# Mutating a nanobody against an Hpt domain from Succinimonas

A histidine is the signature residue of the helical surface considered here. It belongs to an Hpt domain-containing protein from Succinimonas, and Hpt domains typically use a histidine to relay phosphoryl groups in signalling. The structures, and every call on whether a mutation helps, hurts or leaves binding alone, are computed rather than measured.

Target sequence: MNNIDNINKKYIDETVGITGAEPFTAALGLFRTQVSEYIASCRTYFRKGEYEEAGRELHKIKGAASSIGLSRLAVKAKEMELSLLEKRENYPFDPEIAAFNELVVQDEATLGQYLKSFPE

Starting nanobody (VHH, 119 residues): QVKLQESGGGLVQPGESLTLSCAVSVRIDDIVIAGWYRQAPGKQREMVASIFIRGGPKYLDSVKGRFTVSRDNTKNTVKLQMNSLKPEDTAIYYCNAMVLRDGRSGHYWGQGTQVTVSS

Modelled complex:
């Protein structure tokens, strides 16, 4: 189910009022691929025991999500970053990533639907 | 941290041309969409031209055929060629970019450059 509270409506409304919706639509179209790349890098660093580098990849996901108003994803990515840095080798990587990817699907749909409500 | 720096503004007469440049501190390939916006005194900021990393440019109707937006990957700049300038083009012109890569993702604005067209 789509839930508007999972995105930063105020930020989106204010920015669309200046730039139109096209920048957000363009960025959303690339978001899934970019997040996939960061996750792949994060996994590689995690497997090598390079936890600071792995955490930085999660930080990049947070930044990307924030930049297009995916606030729940940004919060979740930050929580994952902090948890990975704290737990290190004990971080439950695969379950956390699987759960995150489910949220990505949901919140991309929510944002995509919301963006359609703006005139061009 | 991404920085955008506009240049090329100035005072010109109607019918003359100017080229605005926007230097970006990230690779042009990291920019999803860049554009030029303008704001005249007492008016709302409006999109003038935009260029999509994987698409063609878009223009405000009143500047179509006179303005051309482009990217220069070797100089890391976004340019706006403004031909046949009219007094109604007088405004502060802002560069804007949405970056969606690395730790530098975000939506960024320059400080603006003044374009004045007076007879």
């Amino acid at each position: 189910m789509n839930n508007i509270d999972n995105i930063n409506k105020k930020y989106i409304d204010e920015t669309v009022g200046i730039t139109g919706a096209e920048p957000f639509t363009a960025a959303l179209g690339l978001f899934r691929t970019q997040v996939s790349e960061y996750i792949a890098s994060c996994r590689t660093y995690f497997r090598k025991g390079e936890y600071e580098e792995a955490g930085r990849e999660l930080h990049k996901i947070k930044g990307a999500a924030s930049s297009i108003g995916l606030s729940r994803l940004a919060v979740k990515a930050k929580e994952m970053e902090l948890s990975l840095l704290e737990k290190r080798e004990n971080y439950p990587f695969d379950p956390e990533i699987a759960a995150f990817n489910e949220l990505v699907v949901q919140d991309e749909a929510t944002l995509g639907q919301y963006l359609k409500s703006f005139p061009e | 941290q991404v920085k955008l720096q506009e240049s090329g503004g100035g005072l010109v007469q109607p019918g003359e041309s100017l080229t605005l440049s926007c230097a970006v501190s990230v690779r042009i390939d990291d920019i999803v969409i860049a554009g030029w916006y303008r704001q005249a005194p007492g008016k709302q900021r409006e999109m003038v031209a935009s260029i999509f990393i994987r698409g063609g440019p878009k223009y405000l109707d009143s500047v179509k055929g006179r303005f051309t937006v482009s990217r220069d990957n070797t100089k890391n700049t976004v340019k706006l060629q403004m031909n046949s300038l009219k007094p109604e083009d007088t405004a502060i012109y802002y560069c804007n970019a949405m970056v969606l890569r690395d730790g530098r993702s975000g939506h960024y604005w320059g400080q603006g450059t003044q374009v004045t067209v007076s007879s």

Numbering runs sequentially along each chain, with no antibody scheme. Mutations are always in the binder, and each design is built on and compared with the best design so far.

## Design 1: V32M, R101D and D102E

V32M lengthens a hydrophobic side chain in CDR1, while R101D reverses a charge and D102E extends an acid in CDR3. The starting nanobody cannot be placed reliably on the target, so the old residues have no contacts to assign.

The predicted effect is negative. The variant's placement is also uncertain, which leaves no structural explanation, and the starting sequence stays.

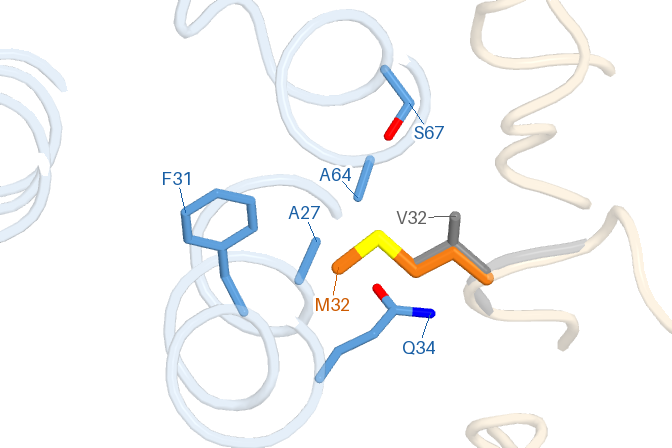
V32M near target A27, F31 and Q34, with the old binder laid onto the new pose, the old side chain gray, the new one orange and target residues blue. Throughout, dashed lines are the polar contacts of just the one model drawn; some don't hold up in repeat predictions, and the text doesn't count them.

## Design 2: I33S

I33S replaces a branched hydrophobic residue in CDR1 with a small polar one. What the isoleucine touches is unknown.

The modelled interaction gets far stronger, and this becomes the best design so far. The nanobody now adopts a defined pose, with its S33 against target P23. Isoleucine may be too bulky to let the loop settle so close to the helix.

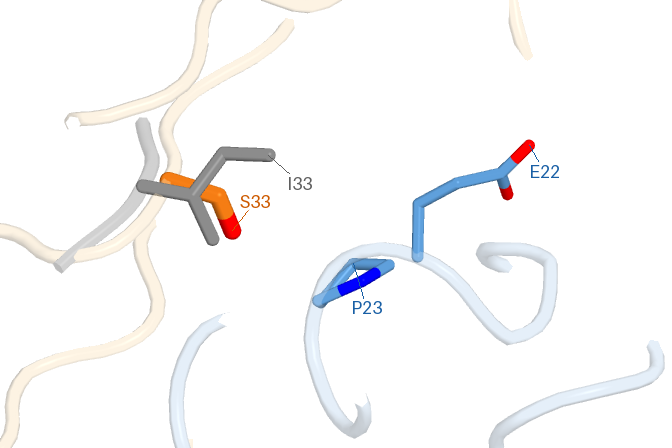
I33S beside target E22 and P23.

## Design 3: G103R

G103R puts a long, positive side chain on a CDR3 glycine that has no consistent contact with the target.

The mutation is predicted to be tolerated, ranking about the same, and is not carried forward. The arginine only grazes target K60, so the position seems to have room for a side chain without rewarding this one.

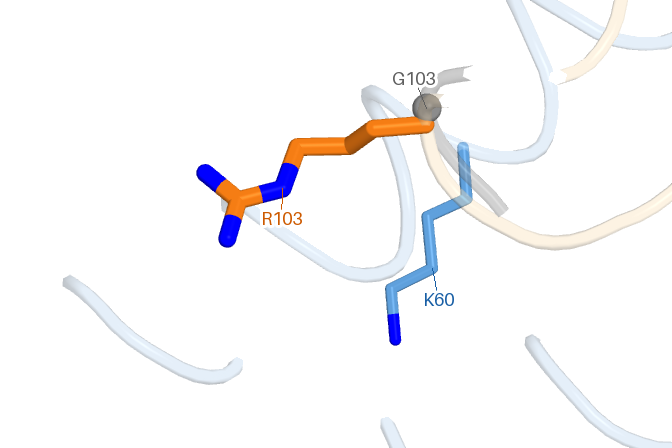
G103R with target K60.

## Design 4: D102E

D102E adds one methylene to a CDR3 acid. The aspartate hydrogen-bonds to target Y38 through both backbone and side chain, and lies against target K60 in a salt bridge.

This design ranks far worse, so aspartate stays. Glutamate keeps the packing and salt bridge with K60, but the bonds to Y38 disappear, as does the contact between binder S33 and target P23. A matching charge is apparently not enough: the longer side chain may shift the loop away from the tyrosine.

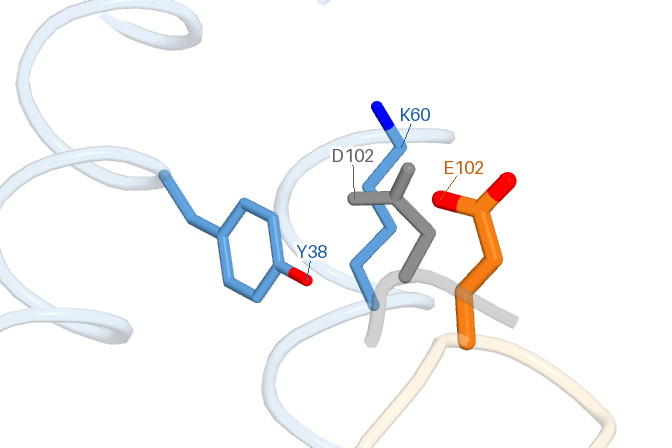
D102E with target Y38 and K60.

## Design 5: G106S

Binder G106, in CDR3, just brushes target S67. G106S gives it a small hydroxyl-bearing side chain.

The change is computed to be strongly unfavorable and is dropped. No dependable pose remains to inspect. Glycine may be needed for a close approach to the helix, or for a backbone conformation that serine adopts less easily.

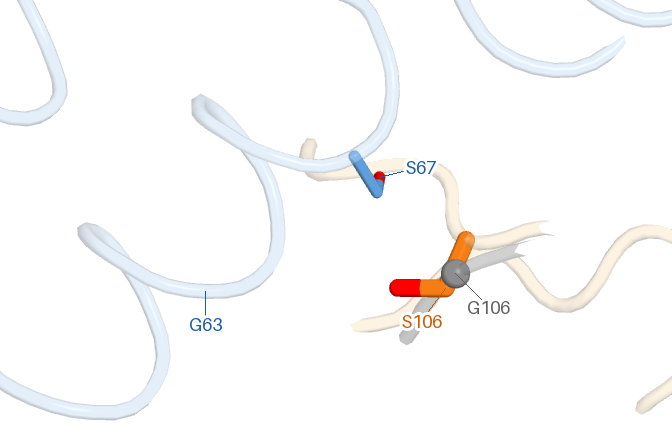
G106S near target G63 and S67, with the variant laid onto the earlier design's pose.

## Design 6: S33R, N96D and D102K

All three mutations alter charge. Beforehand, binder S33 rests on target P23, binder N96 lightly touches target T19, and binder D102 engages target Y38 and K60.

The combination is predicted to be very damaging, and none of it is kept. The nanobody no longer has a reliable placement. A lysine facing target K60 could be repelled, but this design cannot separate that from the other two changes.

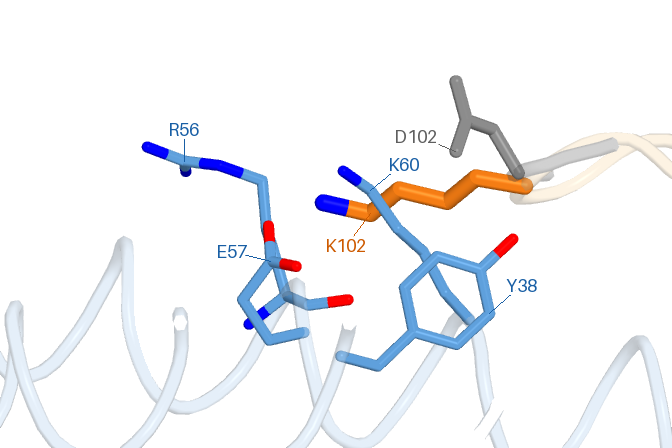
D102K near target Y38, R56, E57 and K60, with the variant laid onto the earlier design's pose.

## Design 7: G103E

G103E places a negative charge at the CDR3 glycine, which has no regular partner on the target.

The predicted effect is neutral, and glycine remains. The glutamate skims target H59 and K60, while binder D102 loses its side-chain hydrogen bond to target Y38 and its salt bridge to K60. That these losses cost so little suggests neither is essential.

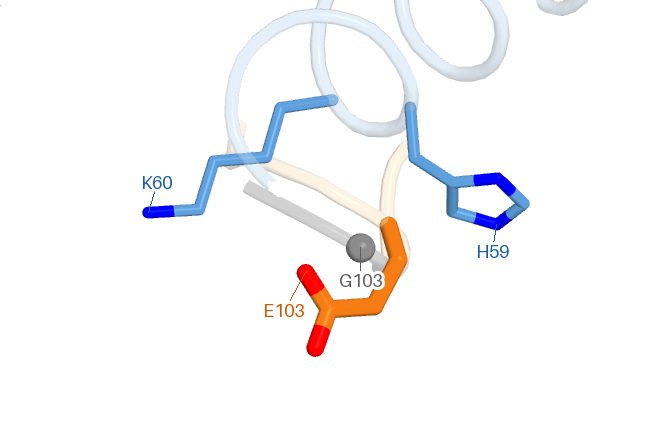
G103E beside target H59 and K60.

## Design 8: F52T, L100F and G103L

F52T shrinks a CDR2 residue that lies on target E22 and P23. L100F enlarges a CDR3 residue nestled among target A27, L30, Q34 and A64, with a backbone hydrogen bond to Q34. G103L adds a hydrophobic side chain where glycine makes no lasting contact.

Together they are computed to be favorable, giving a new best design so far. Binder F100 keeps the leucine's contacts and also reaches target F31 and I68. Binder L103 leans on target H59 and K60, and binder T52 leaves P23 but packs against and hydrogen-bonds to target E22. Elsewhere, binder R101 gains a salt bridge to target E37, binder V32 leaves target A26, and binder D102 loses its side-chain bond to target Y38.

Fuller packing of the hydrophobic groove between the helices is a plausible reason, though no single mutation can take the credit.

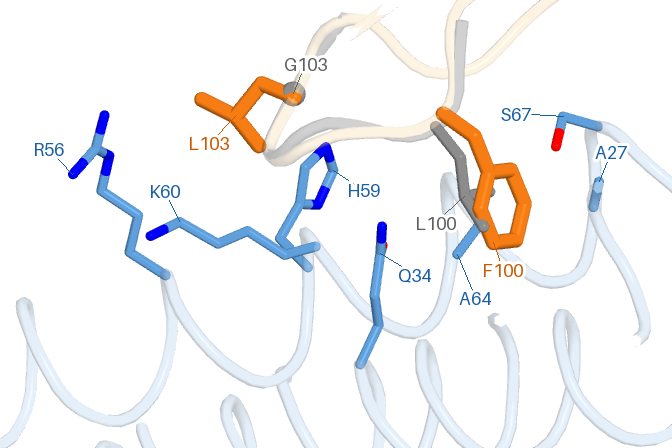
L100F and G103L with target A27, Q34, H59, K60 and A64.

## Design 9: M98L

M98L swaps a flexible CDR3 side chain for a shorter, branched one. The methionine contacts target P23, A27 and S67.

The modelled interaction is essentially unchanged, and methionine is retained. Leucine touches only P23, but binder V32 picks up target A26 and binder Y37 picks up target I18. These gains may offset the losses.

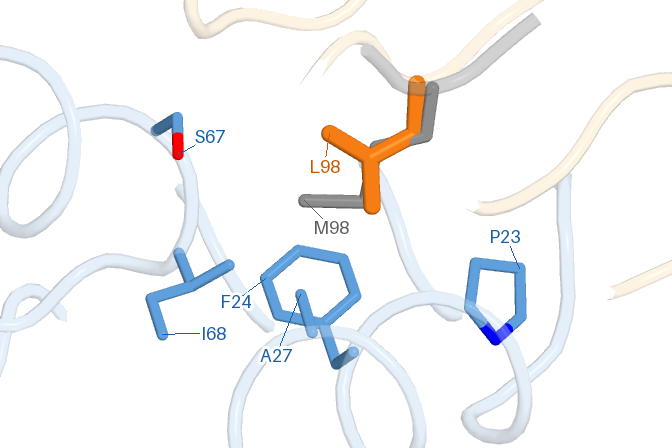
M98L among target P23, F24, A27, S67 and I68.

## Design 10: S33R

S33R now appears alone, replacing the serine that sits against target P23.

It ranks worse, so serine stays. Arginine keeps the P23 contact and adds a salt bridge to target E22, yet binder I53 comes away from target L30. Since serine also outranks isoleucine, small size probably matters more here than an extra charge pair.

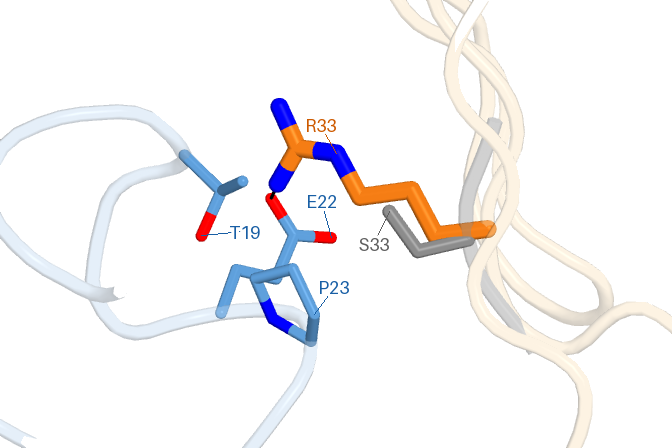
S33R with target T19, E22 and P23.

## Design 11: D102S

D102S removes a charge while keeping the side chain short. At this stage the aspartate has a backbone hydrogen bond to target Y38, plus packing and a salt bridge with target K60.

Serine is predicted to be tolerated, with no real gain, and is not adopted. It loses the K60 interactions but preserves the backbone bond. Glutamate does the opposite and fares far worse, which points to the backbone bond as the more valuable feature.

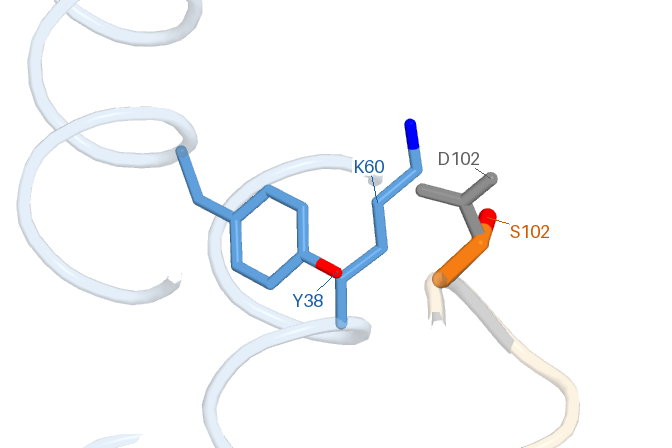
D102S with target Y38 and K60.

## Design 12: S105Y

S105Y introduces a large aromatic ring into CDR3, where serine makes only glancing contact with target G63, A64 and S67.

The modelled interaction gets weaker, and the mutation is discarded. Tyrosine hydrogen-bonds to target Q34 and Y38 and packs against both, as well as G63 and A64. However, binder D102 loses its packing on target K60, and binder L103 loses target H59. The ring seems to win its contacts by displacing its neighbours.

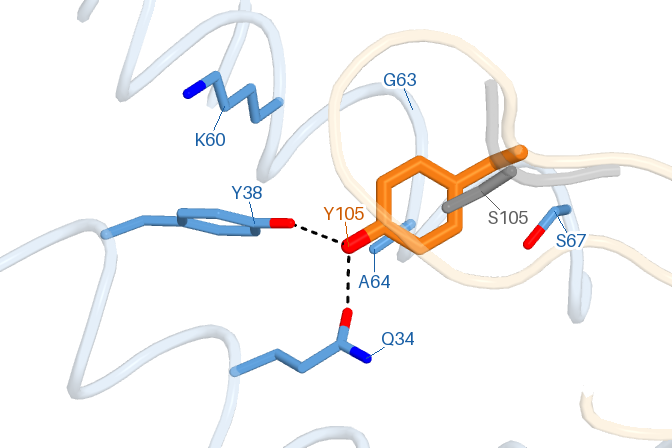
S105Y among target Q34, Y38, K60, G63 and A64.

## Design 13: R54G

R54G removes the side chain of a CDR2 arginine that rests on target A26.

The predicted effect is positive, making this the best design so far. Glycine has no persistent target contact itself, but binder V32 now meets target A26 and binder Y37 meets target I18. Removing bulk may let the nanobody seat better. The same contacts appear with M98L without a net gain, so they may be only part of the explanation.

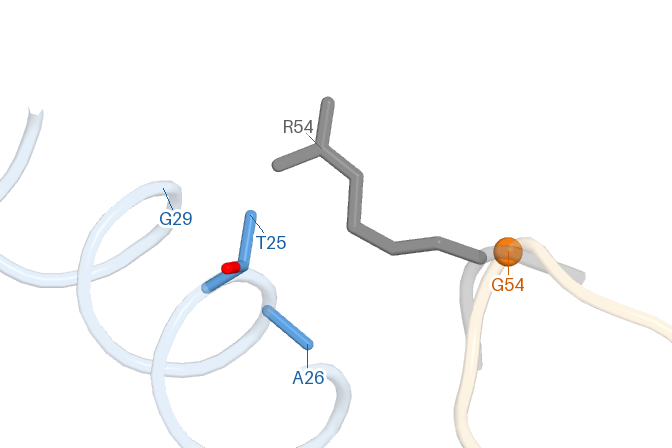
R54G near target T25, A26 and G29.

## Design 14: D102R

D102R puts a long, positive residue in place of the aspartate that pairs with target K60 and bonds through its backbone to target Y38.

The mutation is computed to be highly unfavorable and is left behind. Arginine hardly reaches Y38, and both the backbone bond and the K60 interactions vanish. As with glutamate, length probably disturbs the loop, and repulsion from K60 may add to the cost.

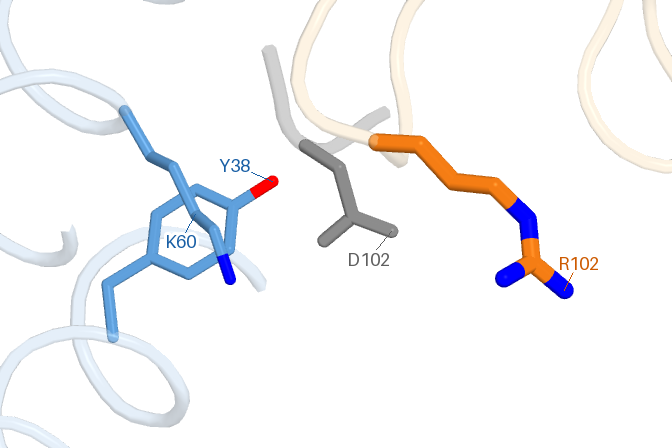
D102R with target Y38 and K60.

## Design 15: T52L

T52L trades a small polar CDR2 residue, currently packed against target E22, for a larger hydrophobic one.

This design ranks worse, and threonine is kept. Leucine touches both E22 and P23, but packing is lost elsewhere: binder I53 on target L30, binder K58 on target E22 and binder H107 on target F24. The extra bulk may tilt the nanobody away from those partners.

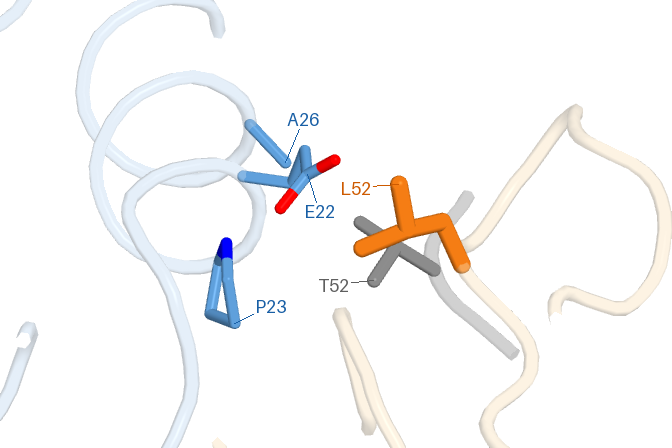
T52L beside target E22, P23 and A26.

## Design 16: R101I

R101I substitutes a branched hydrophobic residue for the CDR3 arginine that forms a salt bridge with target E37.

The change is predicted to be damaging, so arginine stays. Isoleucine makes only faint contact with target Q34 and Y38, and the missing charge pair is the likely cause.

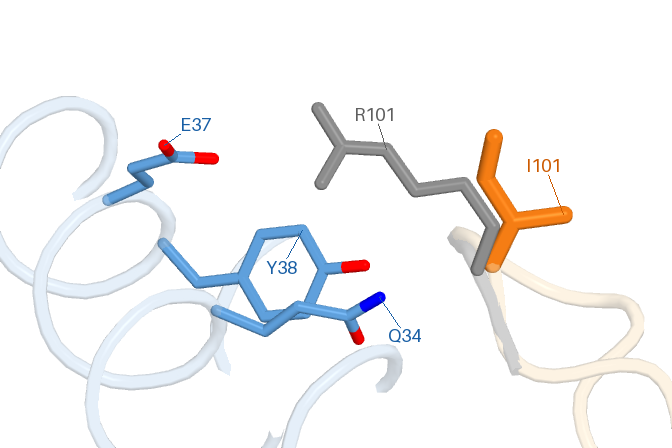
R101I with target Q34, E37 and Y38.

## The final design and what the target wants

The overall best is design 13, which carries I33S, F52T, R54G, L100F and G103L. It ranks far better than the start, and its interface is predicted with confidence.

Final sequence: QVKLQESGGGLVQPGESLTLSCAVSVRIDDIVSAGWYRQAPGKQREMVASITIGGGPKYLDSVKGRFTVSRDNTKNTVKLQMNSLKPEDTAIYYCNAMVFRDLRSGHYWGQGTQVTVSS

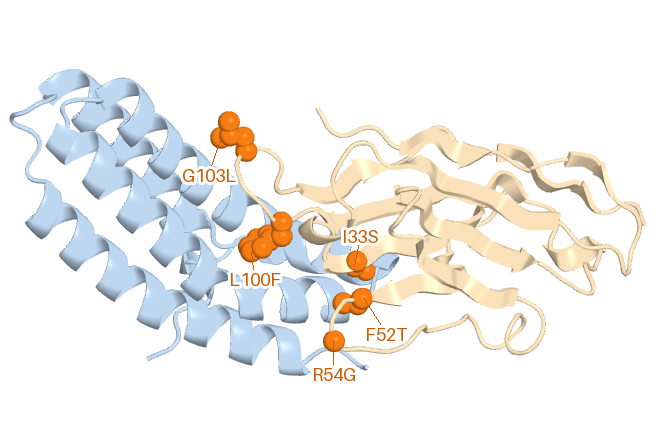
The whole final complex, with the target pale blue, the binder pale orange and side chains that differ from the start as orange spheres.

The predictions favor a CDR3 that lays hydrophobic side chains along the target's helices. Binder F100 occupies the groove lined by target A27, L30, F31, A64 and I68, binder M98 covers target P23 and A27, and binder L103 lies over target R56, H59 and K60. The phenylalanine and leucine are supported only as part of a joint change. Binder Y37 and W109 in the framework extend the packing to target I18, and binder H107 adds target T15 and F24.

Among polar contacts, the models favor arginine at binder 101, facing target E37, and a short residue at binder 102, aspartate or serine, whose backbone can bond to target Y38. The salt bridge to target K60 appears dispensable.

Elsewhere the predictions favor small binder residues: serine at 33 and 105, threonine at 52, and glycine at 54 and 106. They argue against long side chains of either charge at 102, and against added bulk at 33, 52 or 105, where new local contacts come at the expense of packing elsewhere in the interface.